# Mutational analysis of a minibinder against a START-like domain protein

## The starting design

The starting design was an 87-residue helical minibinder directed against a START-like domain-containing protein from Flavobacteriales. Every structure and binding outcome described here was computed, not measured.

Target sequence: MMDRVEFQVEVPIQASKGSIFTRLNNPSGLSEWFADDVNIKKDVFTFFWDGSEESARLVTQKREEFVKFRWMEHEEEGAKTFFEMRIKIDPLTGDTALLVTDFAEEDEVEEATLLWEKQLKDLKRVLGG

Starting binder sequence: QRRITEAQAVAAARRFLRFVFVMRRRRRRRRRDGEDIEDEVERLFELFLYRLRNRGLDADDEALEAARELFREALENAEARRRARAQ

Backbone model:
Amino acid sequence: MMDRVEFQVEVPIQASKGSIFTRLNNPSGLSEWFADDVNIKKDVFTFFWDGSEESARLVTQKREEFVKFRWMEHEEEGAKTFFEMRIKIDPLTGDTALLVTDFAEEDEVEEATLLWEKQLKDLKRVLGG
Amino acid sequence: QRRITEAQAVAAARRFLRFVFVMRRRRRRRRRDGEDIEDEVERLFELFLYRLRNRGLDADDEALEAARELFREALENAEARRRARAQ
């Protein structure tokens, strides 16, 4: 069992909070960018990437502010880790950004960051394209 | 080197596989028709082993076979999904 550390990735997104939020909180929206396909049963989302699948519980959300998930693998280990996508508005400029908070083993943080950056690039394209 | 359990090896393999599939997502290149799944399994497995070693991690043969089977199952599932969508 390896310890996990918290890390963050933040990207600017030129889109309304509503447009961003609808791509975070439901299977249809997440399947536009995060995964190839997404199913839901109660509060458990199952994400598919080609022949791979992983499930996460939607732990909590707040409309147009954030969604927070926990990978079922982490939950089964009893871990309190999560991944969260939070919409932020810069109080000085009014610019909108998405702040991702996630957990990974220290020697995997760089790779996990690259992964989020790739997926968030896809989100930006969906919202600005 | 740190010895990891079979459960840890399978988890690491799953994270590795997700990374590979996500990085290939929306790319034009894909596995060609007729390519032997076992050749691709071996390529993924060799890269996975290289990455474990670079992390200073070690696993016994049973744990590594579990990871290899995960790769095989995932690639077979991907092929099955592709065939189903083509019908």
């Amino acid at each position: 069992m390896m310890d996990r550390v918290e890390f963050q990735v933040e990207v600017p997104i030129q889109a309304s909070k509503g447009s961003i939020f609808t791509r975070l909180n439901n299977p249809s929206g997440l399947s536009e960018w995060f995964a190839d396909d997404v199913n839901i049963k109660k509060d458990v989302f199952t994400f598919f990437w080609d022949g791979s699948e992983e499930s996460a519980r939607l732990v909590t959300q707040k409309r147009e502010e954030f969604v927070k998930f926990r990978w079922m693998e982490h939950e089964e280990e009893g871990a309190k880790t999560f991944f969260e996508m939070r919409i932020k508005i810069d109080p000085l400029t009014g610019d909108t950004a998405l702040l991702v908070t996630d957990f990974a083993e220290e020697d995997e943080v760089e790779e996990a960051t690259l992964l989020w950056e790739k997926q968030l690039k896809d989100l930006k394209r969906v919202l600005g394209g | 080197q740190r010895r990891i359990t079979e459960a840890q090896a399978v988890a690491a393999a799953r994270r590795f596989l997700r990374f590979v599939f996500v990085m290939r997502r929306r790319r034009r290149r894909r596995r060609r028709d007729g390519e032997d799944i076992e050749d691709e399994v071996e390529r993924l497995f060799e890269l996975f082993l290289y990455r474990l070693r670079n992390r200073g991690l070690d696993a016994d043969d049973e744990a590594l076979e579990a990871a290899r089977e995960l790769f095989r199952e995932a690639l077979e599932n991907a092929e099955a999904r592709r065939r189903a969508r083509a019908q």

The binder's first helix lay across the target, with Arg18, Phe19, Phe21, Val22 and Met23 covering a surface that included target Trp49, Trp71 and Leu115. Binder Arg15, together with Arg51 and Arg55 of the second helix, faced acidic target residues. The loop after the first helix reached target Asp36 and Asp122, and the third helix rested against the stretch from target Phe48 to Gly51.

Each mutant was made from, and compared with, the best design at the time, termed the parent. All mutations were in the binder.

## F21Y, R25Q and R81Y

Binder Phe21, in the first helix, had packed against target Trp49 through Ser52. Loop residue Arg25 had formed salt bridges with target Asp36 and Asp122 and several backbone hydrogen bonds, while Arg81, in the third helix, had rested on target Phe48. Together, F21Y, R25Q and R81Y were predicted to disfavor complex formation. Tyr21 hydrogen-bonded to target Asp36, but Gln25 and Tyr81 made no steady contact. The new bond may have been too little to replace the arginine interactions.

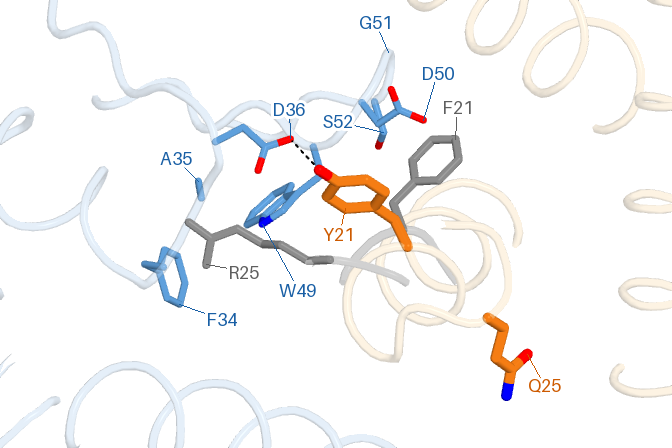
F21Y and R25Q near target Asp36, Trp49 and Asp50, with old side chains in gray, new ones in orange and target residues in blue. These views use one predicted model apiece and draw its polar contacts as dashes; the description keeps to bonds found in a majority of the models.

## R15M, F21N and R26N

Binder Arg15 had paired with target Glu73, Glu105 and Glu108, Phe21 had covered the Trp49 region, and loop residue Arg26 had paired with target Asp122. Carrying R15M, F21N and R26N, the mutant was predicted to be a weaker binder than the parent. Met15 packed on target Ala112, Asn21 hydrogen-bonded to Ser52 and the Trp49 backbone, and Asn26 to Asp122. Losing two positive charges and an aromatic ring plausibly outweighed these contacts, although the effects could not be separated.

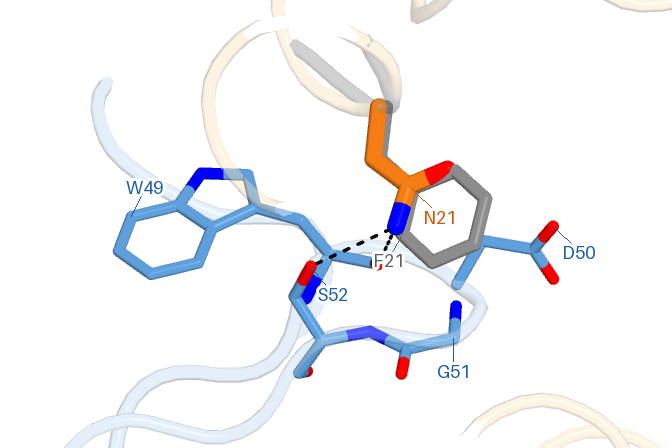
F21N beside target Trp49, Asp50, Gly51 and Ser52.

## Q8E, A11G and R55H

In the first helix, Gln8 and Ala11 had only grazed target Met1 and Glu73, respectively, whereas binder Arg55 had formed salt bridges with target Glu105, Asp107 and Glu108. When Q8E, A11G and R55H were evaluated, predicted binding fell far below the parent's. No reliable binding mode emerged. A shorter, mostly neutral histidine would serve that acidic cluster poorly, though glycine may also have destabilized the helix.

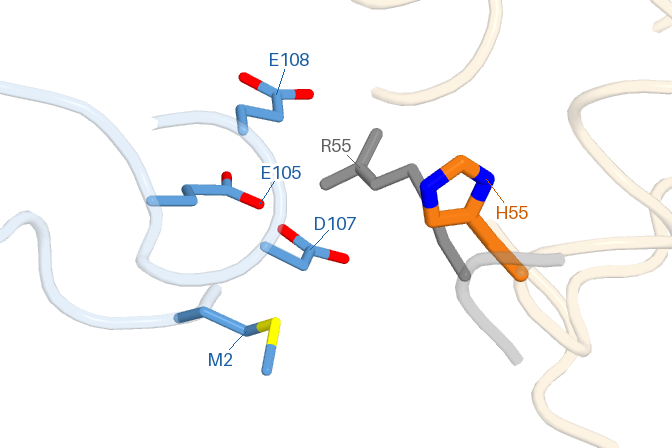
R55H near target Glu105, Asp107 and Glu108.

## R18E

Binder Arg18, midway along the first helix, had packed against target Trp49, Trp71 and Leu115. R18E was predicted to strongly disfavor complex formation, and the binder could not be placed with confidence. Arginine can lay its long chain and flat, cationic tip against tryptophan rings. Glutamate probably lost that packing while bringing a negative charge close to target Glu54.

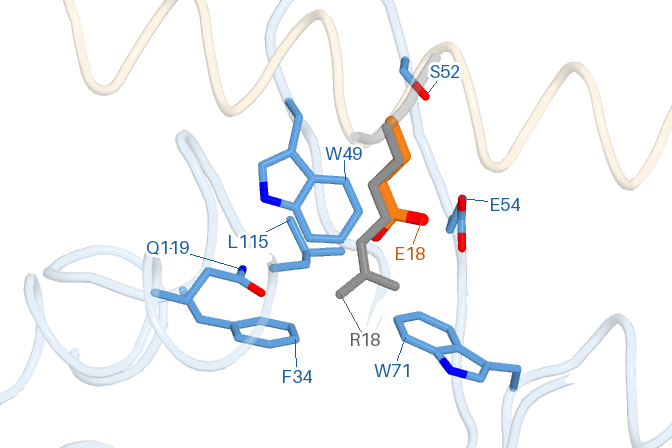
R18E, laid onto the parent's pose, among target Trp49, Glu54, Trp71 and Leu115.

## F21R, M23V and L57R

Binder Phe21 had lain against the target's Trp49 region, Met23 against Leu114, Leu115 and Lys118, and loop residue Leu57 against target Met2. With F21R, M23V and L57R, the mutant was expected to be a much weaker binder than the parent. The model gave no dependable pose. All three mutations shortened or charged a hydrophobic side chain, so lost packing was a reasonable explanation, with no single position identifiable as the cause.

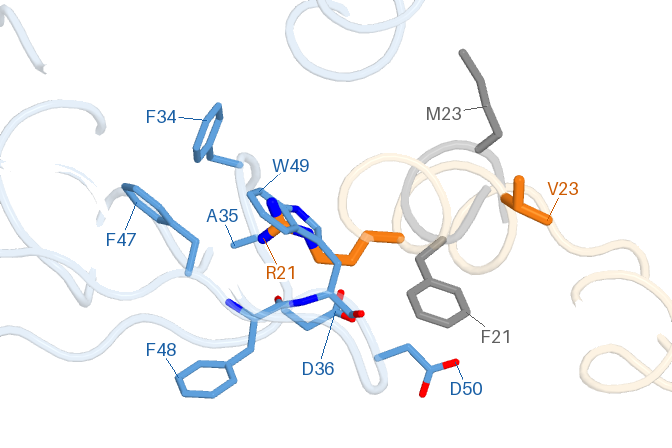
F21R and M23V, laid onto the parent's pose, with target Asp36, Phe48, Trp49 and Asp50.

## L17M, R18H and R26M

Binder Leu17, in the first helix, had brushed target Ser52, Arg18 had sat against the two tryptophans, and Arg26 had paired with target Asp122. The combination of L17M, R18H and R26M was modelled as binding far more weakly than the parent. Its placement was uncertain. Given R18E, losing the reach and charge of Arg18 was the leading suspect, although the Arg26 salt bridge was also removed.

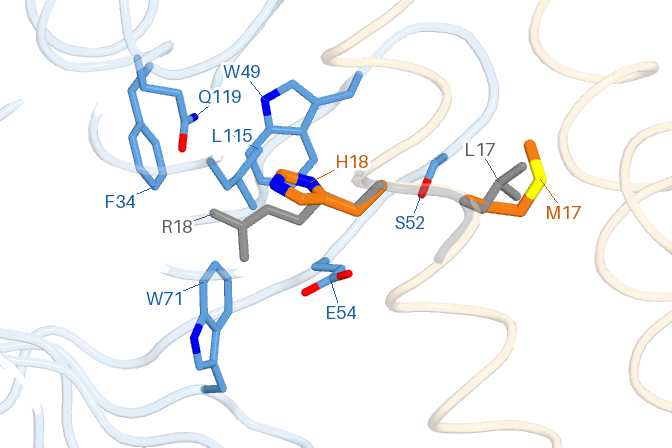
R18H and L17M, laid onto the parent's pose, near target Trp49, Ser52 and Trp71.

## R55Q

Binder Arg55 had extended from the second helix to target Glu105, Asp107 and Glu108. R55Q alone was predicted to disfavor complex formation sharply, leaving no credible pose. Glutamine can donate hydrogen bonds but cannot form salt bridges, suggesting that this site required a positive charge. The same loss could account for the mutant containing R55H.

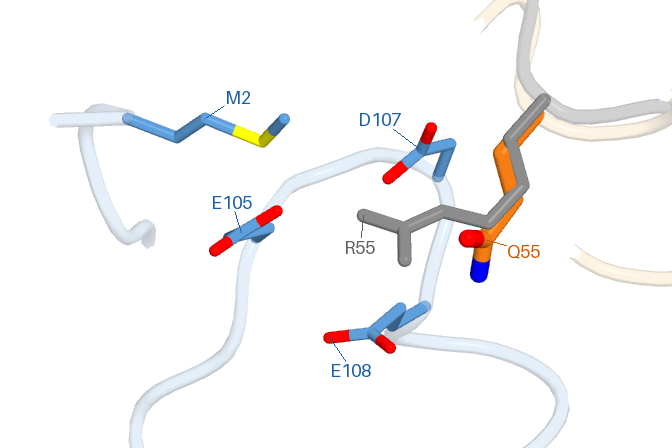
R55Q, laid onto the parent's pose, facing target Glu105, Asp107 and Glu108.

## R15H

From the first helix, binder Arg15 had bridged target Glu73, Glu105 and Glu108. Carrying R15H, the mutant was expected to be a weaker binder than the parent. His15 kept only a hydrogen bond to Glu73. Like methionine, it apparently lacked the charge needed to engage the surrounding carboxylates together.

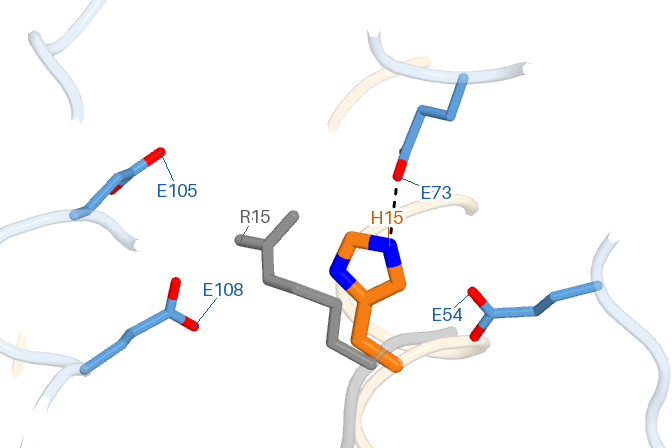
R15H among target Glu73, Glu105 and Glu108.

## Q8E, R15K and F19H

Binder Gln8 had lightly touched target Met1, Arg15 had held its glutamate partners, and Phe19, a turn farther along, had packed on target Glu111 and Leu115. On evaluation, Q8E, R15K and F19H gave weaker predicted binding than the parent. Glu8 remained peripheral, Lys15 paired only with Glu108, and His19 kept the packing partners while hydrogen-bonding to Glu111. Lysine's compact tip may span several carboxylates less well than arginine's, though the other mutations could have contributed.

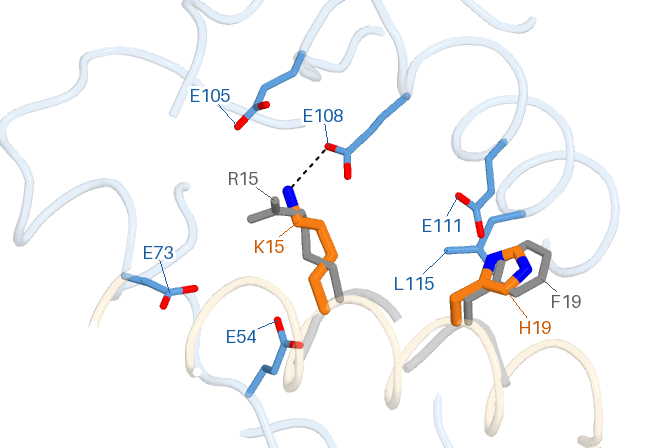
R15K and F19H near target Glu73, Glu108, Glu111 and Leu115.

## R18S, R55Q and A74M

Binder Arg18 had packed on the target's tryptophans, Arg55 had engaged its acidic cluster, and Ala74, in the third helix, had skimmed target Gly51. R18S, R55Q and A74M were predicted to heavily disfavor complex formation, with no well-defined binding mode. Because R55Q alone had done likewise, little could be concluded about Ser18 or Met74.

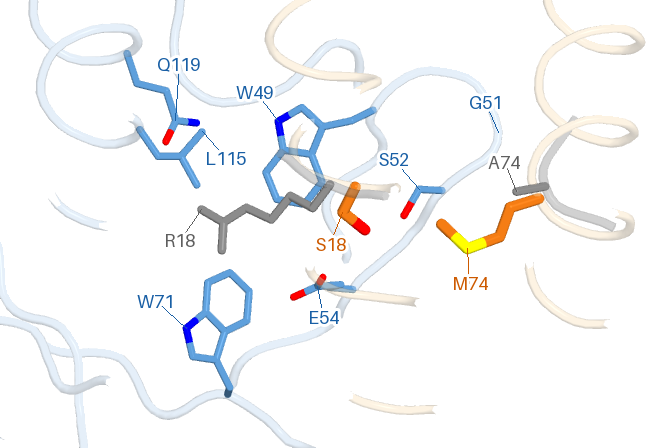
R18S and A74M, laid onto the parent's pose, near target Trp49, Gly51 and Trp71.

## A12R

Binder Ala12, in the first helix, had made no persistent contact with the target. With A12R, the mutant was predicted to be a stronger binder, and it became the new parent. Arg12 formed salt bridges with target Glu105, Asp107 and Glu108, while binder Arg55 shifted to Glu111 and the Asp107 backbone. The acidic cluster seemingly had room for another long cation, a gain that outweighed some lost contacts at binder Arg25.

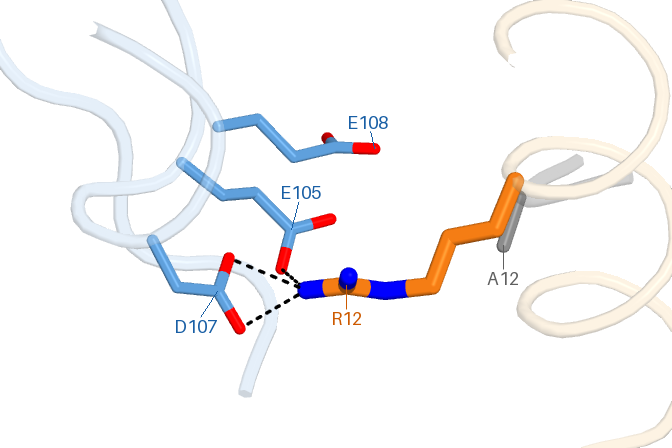
A12R beside target Glu105, Asp107 and Glu108.

## R12H

In the new parent, binder Arg12 had paired with target Glu105, Asp107 and Glu108. R12H was modelled as binding much more weakly than this parent. His12 only grazed the two glutamates, and binder Arg55 returned to Glu108. Together with the original alanine, this suggested that the position rewarded length and positive charge.

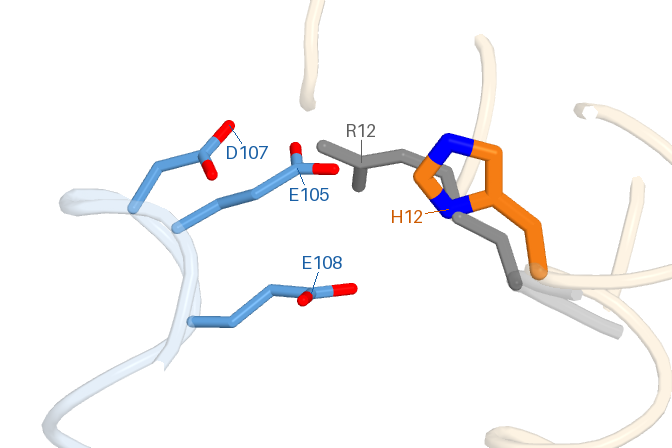
R12H near target Glu105, Asp107 and Glu108.

## R81N

Binder Arg81, in the third helix, had hydrogen-bonded to the backbone of target Asp50 in this parent. R81N was predicted to leave complex formation essentially unaffected, and it was not carried forward. Asn81 made the same backbone contact, which a neutral amide could apparently supply equally well.

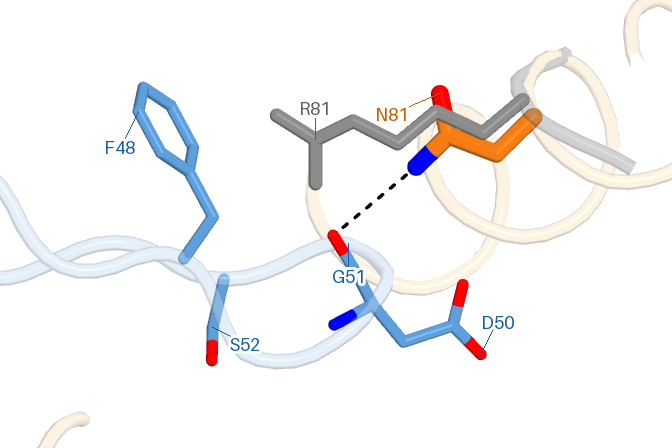
R81N near target Phe48 and Asp50.

## L17M, A74V and A78G

Binder Leu17 had brushed target Ser52, Ala74 had lightly touched Gly51 and Ser52, and Ala78, in the third helix, had packed on target Asp50. Carrying L17M, A74V and A78G, the mutant was expected to be a stronger binder than the parent, which it replaced. Val74 packed on Gly51 and Ser52, whereas Met17 and Gly78 made only marginal contact. Valine may have filled a gap while glycine let the helix settle against the target's loop, but no mutation was tested alone.

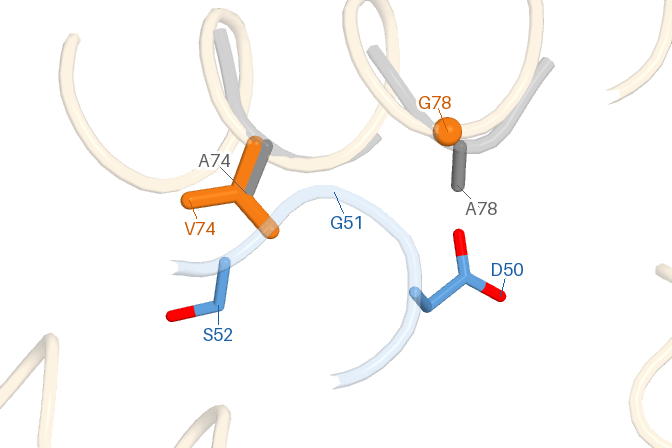
A74V and A78G against target Asp50, Gly51 and Ser52.

## R82E

Binder Arg82, late in the third helix, had formed a salt bridge with target Asp50. R82E was computed to bind about as strongly as the parent, which was retained. Glu82 had no lasting target contact. The lost salt bridge was probably peripheral and exposed to solvent, where ion pairs often contribute little.

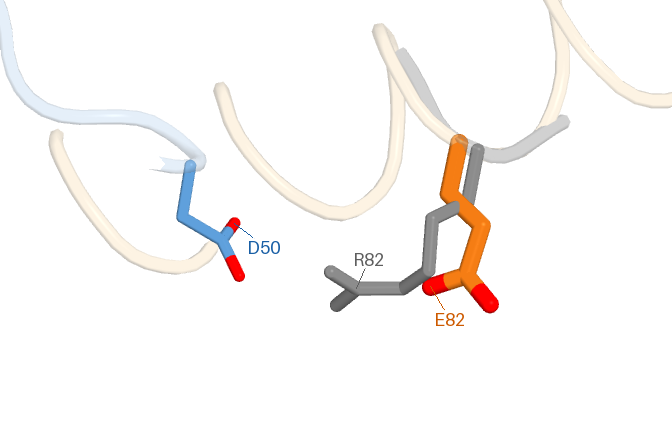
R82E near target Asp50.

## R14L

Binder Arg14, in the first helix, had packed against target Glu54. R14L was predicted to markedly disfavor complex formation. The binder adopted a different pose, with Leu14 against target Lys118, Gln119 and Asp122. Arginine may have helped to fix the orientation, but its modest contact did not explain so large an effect.

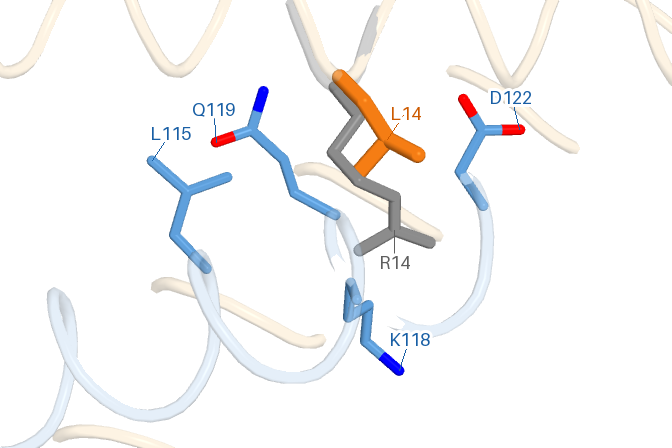
R14L, with the parent laid onto the new pose, near target Leu115, Lys118, Gln119 and Asp122.

## The final design

The best design carried A12R, L17M, A74V and A78G. It had a confidently modelled interface and was predicted to bind far better than the starting design.

Final binder sequence: QRRITEAQAVARARRFMRFVFVMRRRRRRRRRDGEDIEDEVERLFELFLYRLRNRGLDADDEALEAARELFREVLENGEARRRARAQ

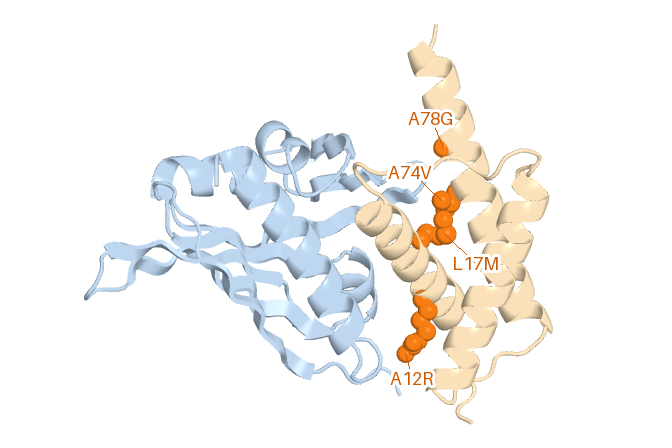
The final complex, with the target in pale blue, the binder in pale orange and side chains that differ from the start as orange spheres.

## What the target wants from a binder

The predictions favored arginine at binder positions 12, 15 and 55, facing target Glu73, Glu105, Asp107, Glu108 and Glu111. They also favored Arg18 against target Trp49 and Trp71, and Arg14 beside Glu54. Each of these positions was supported by a single mutation.

Evidence from combined mutations, and therefore less certain, favored keeping Phe19, Phe21 and Met23 on the surface around target Trp49 and Leu115, and Arg25 near Asp36. Val74 and Gly78, introduced with Met17, appeared to suit the target's Asp50 to Ser52 stretch. Binder positions 81 and 82 were more permissive, tolerating asparagine and glutamate, respectively.

The changes to avoid, according to the predictions, were shorter or neutral side chains facing the acidic cluster, a negative charge at position 18 and leucine at position 14. Histidine did not stand in for arginine in any mutant tested.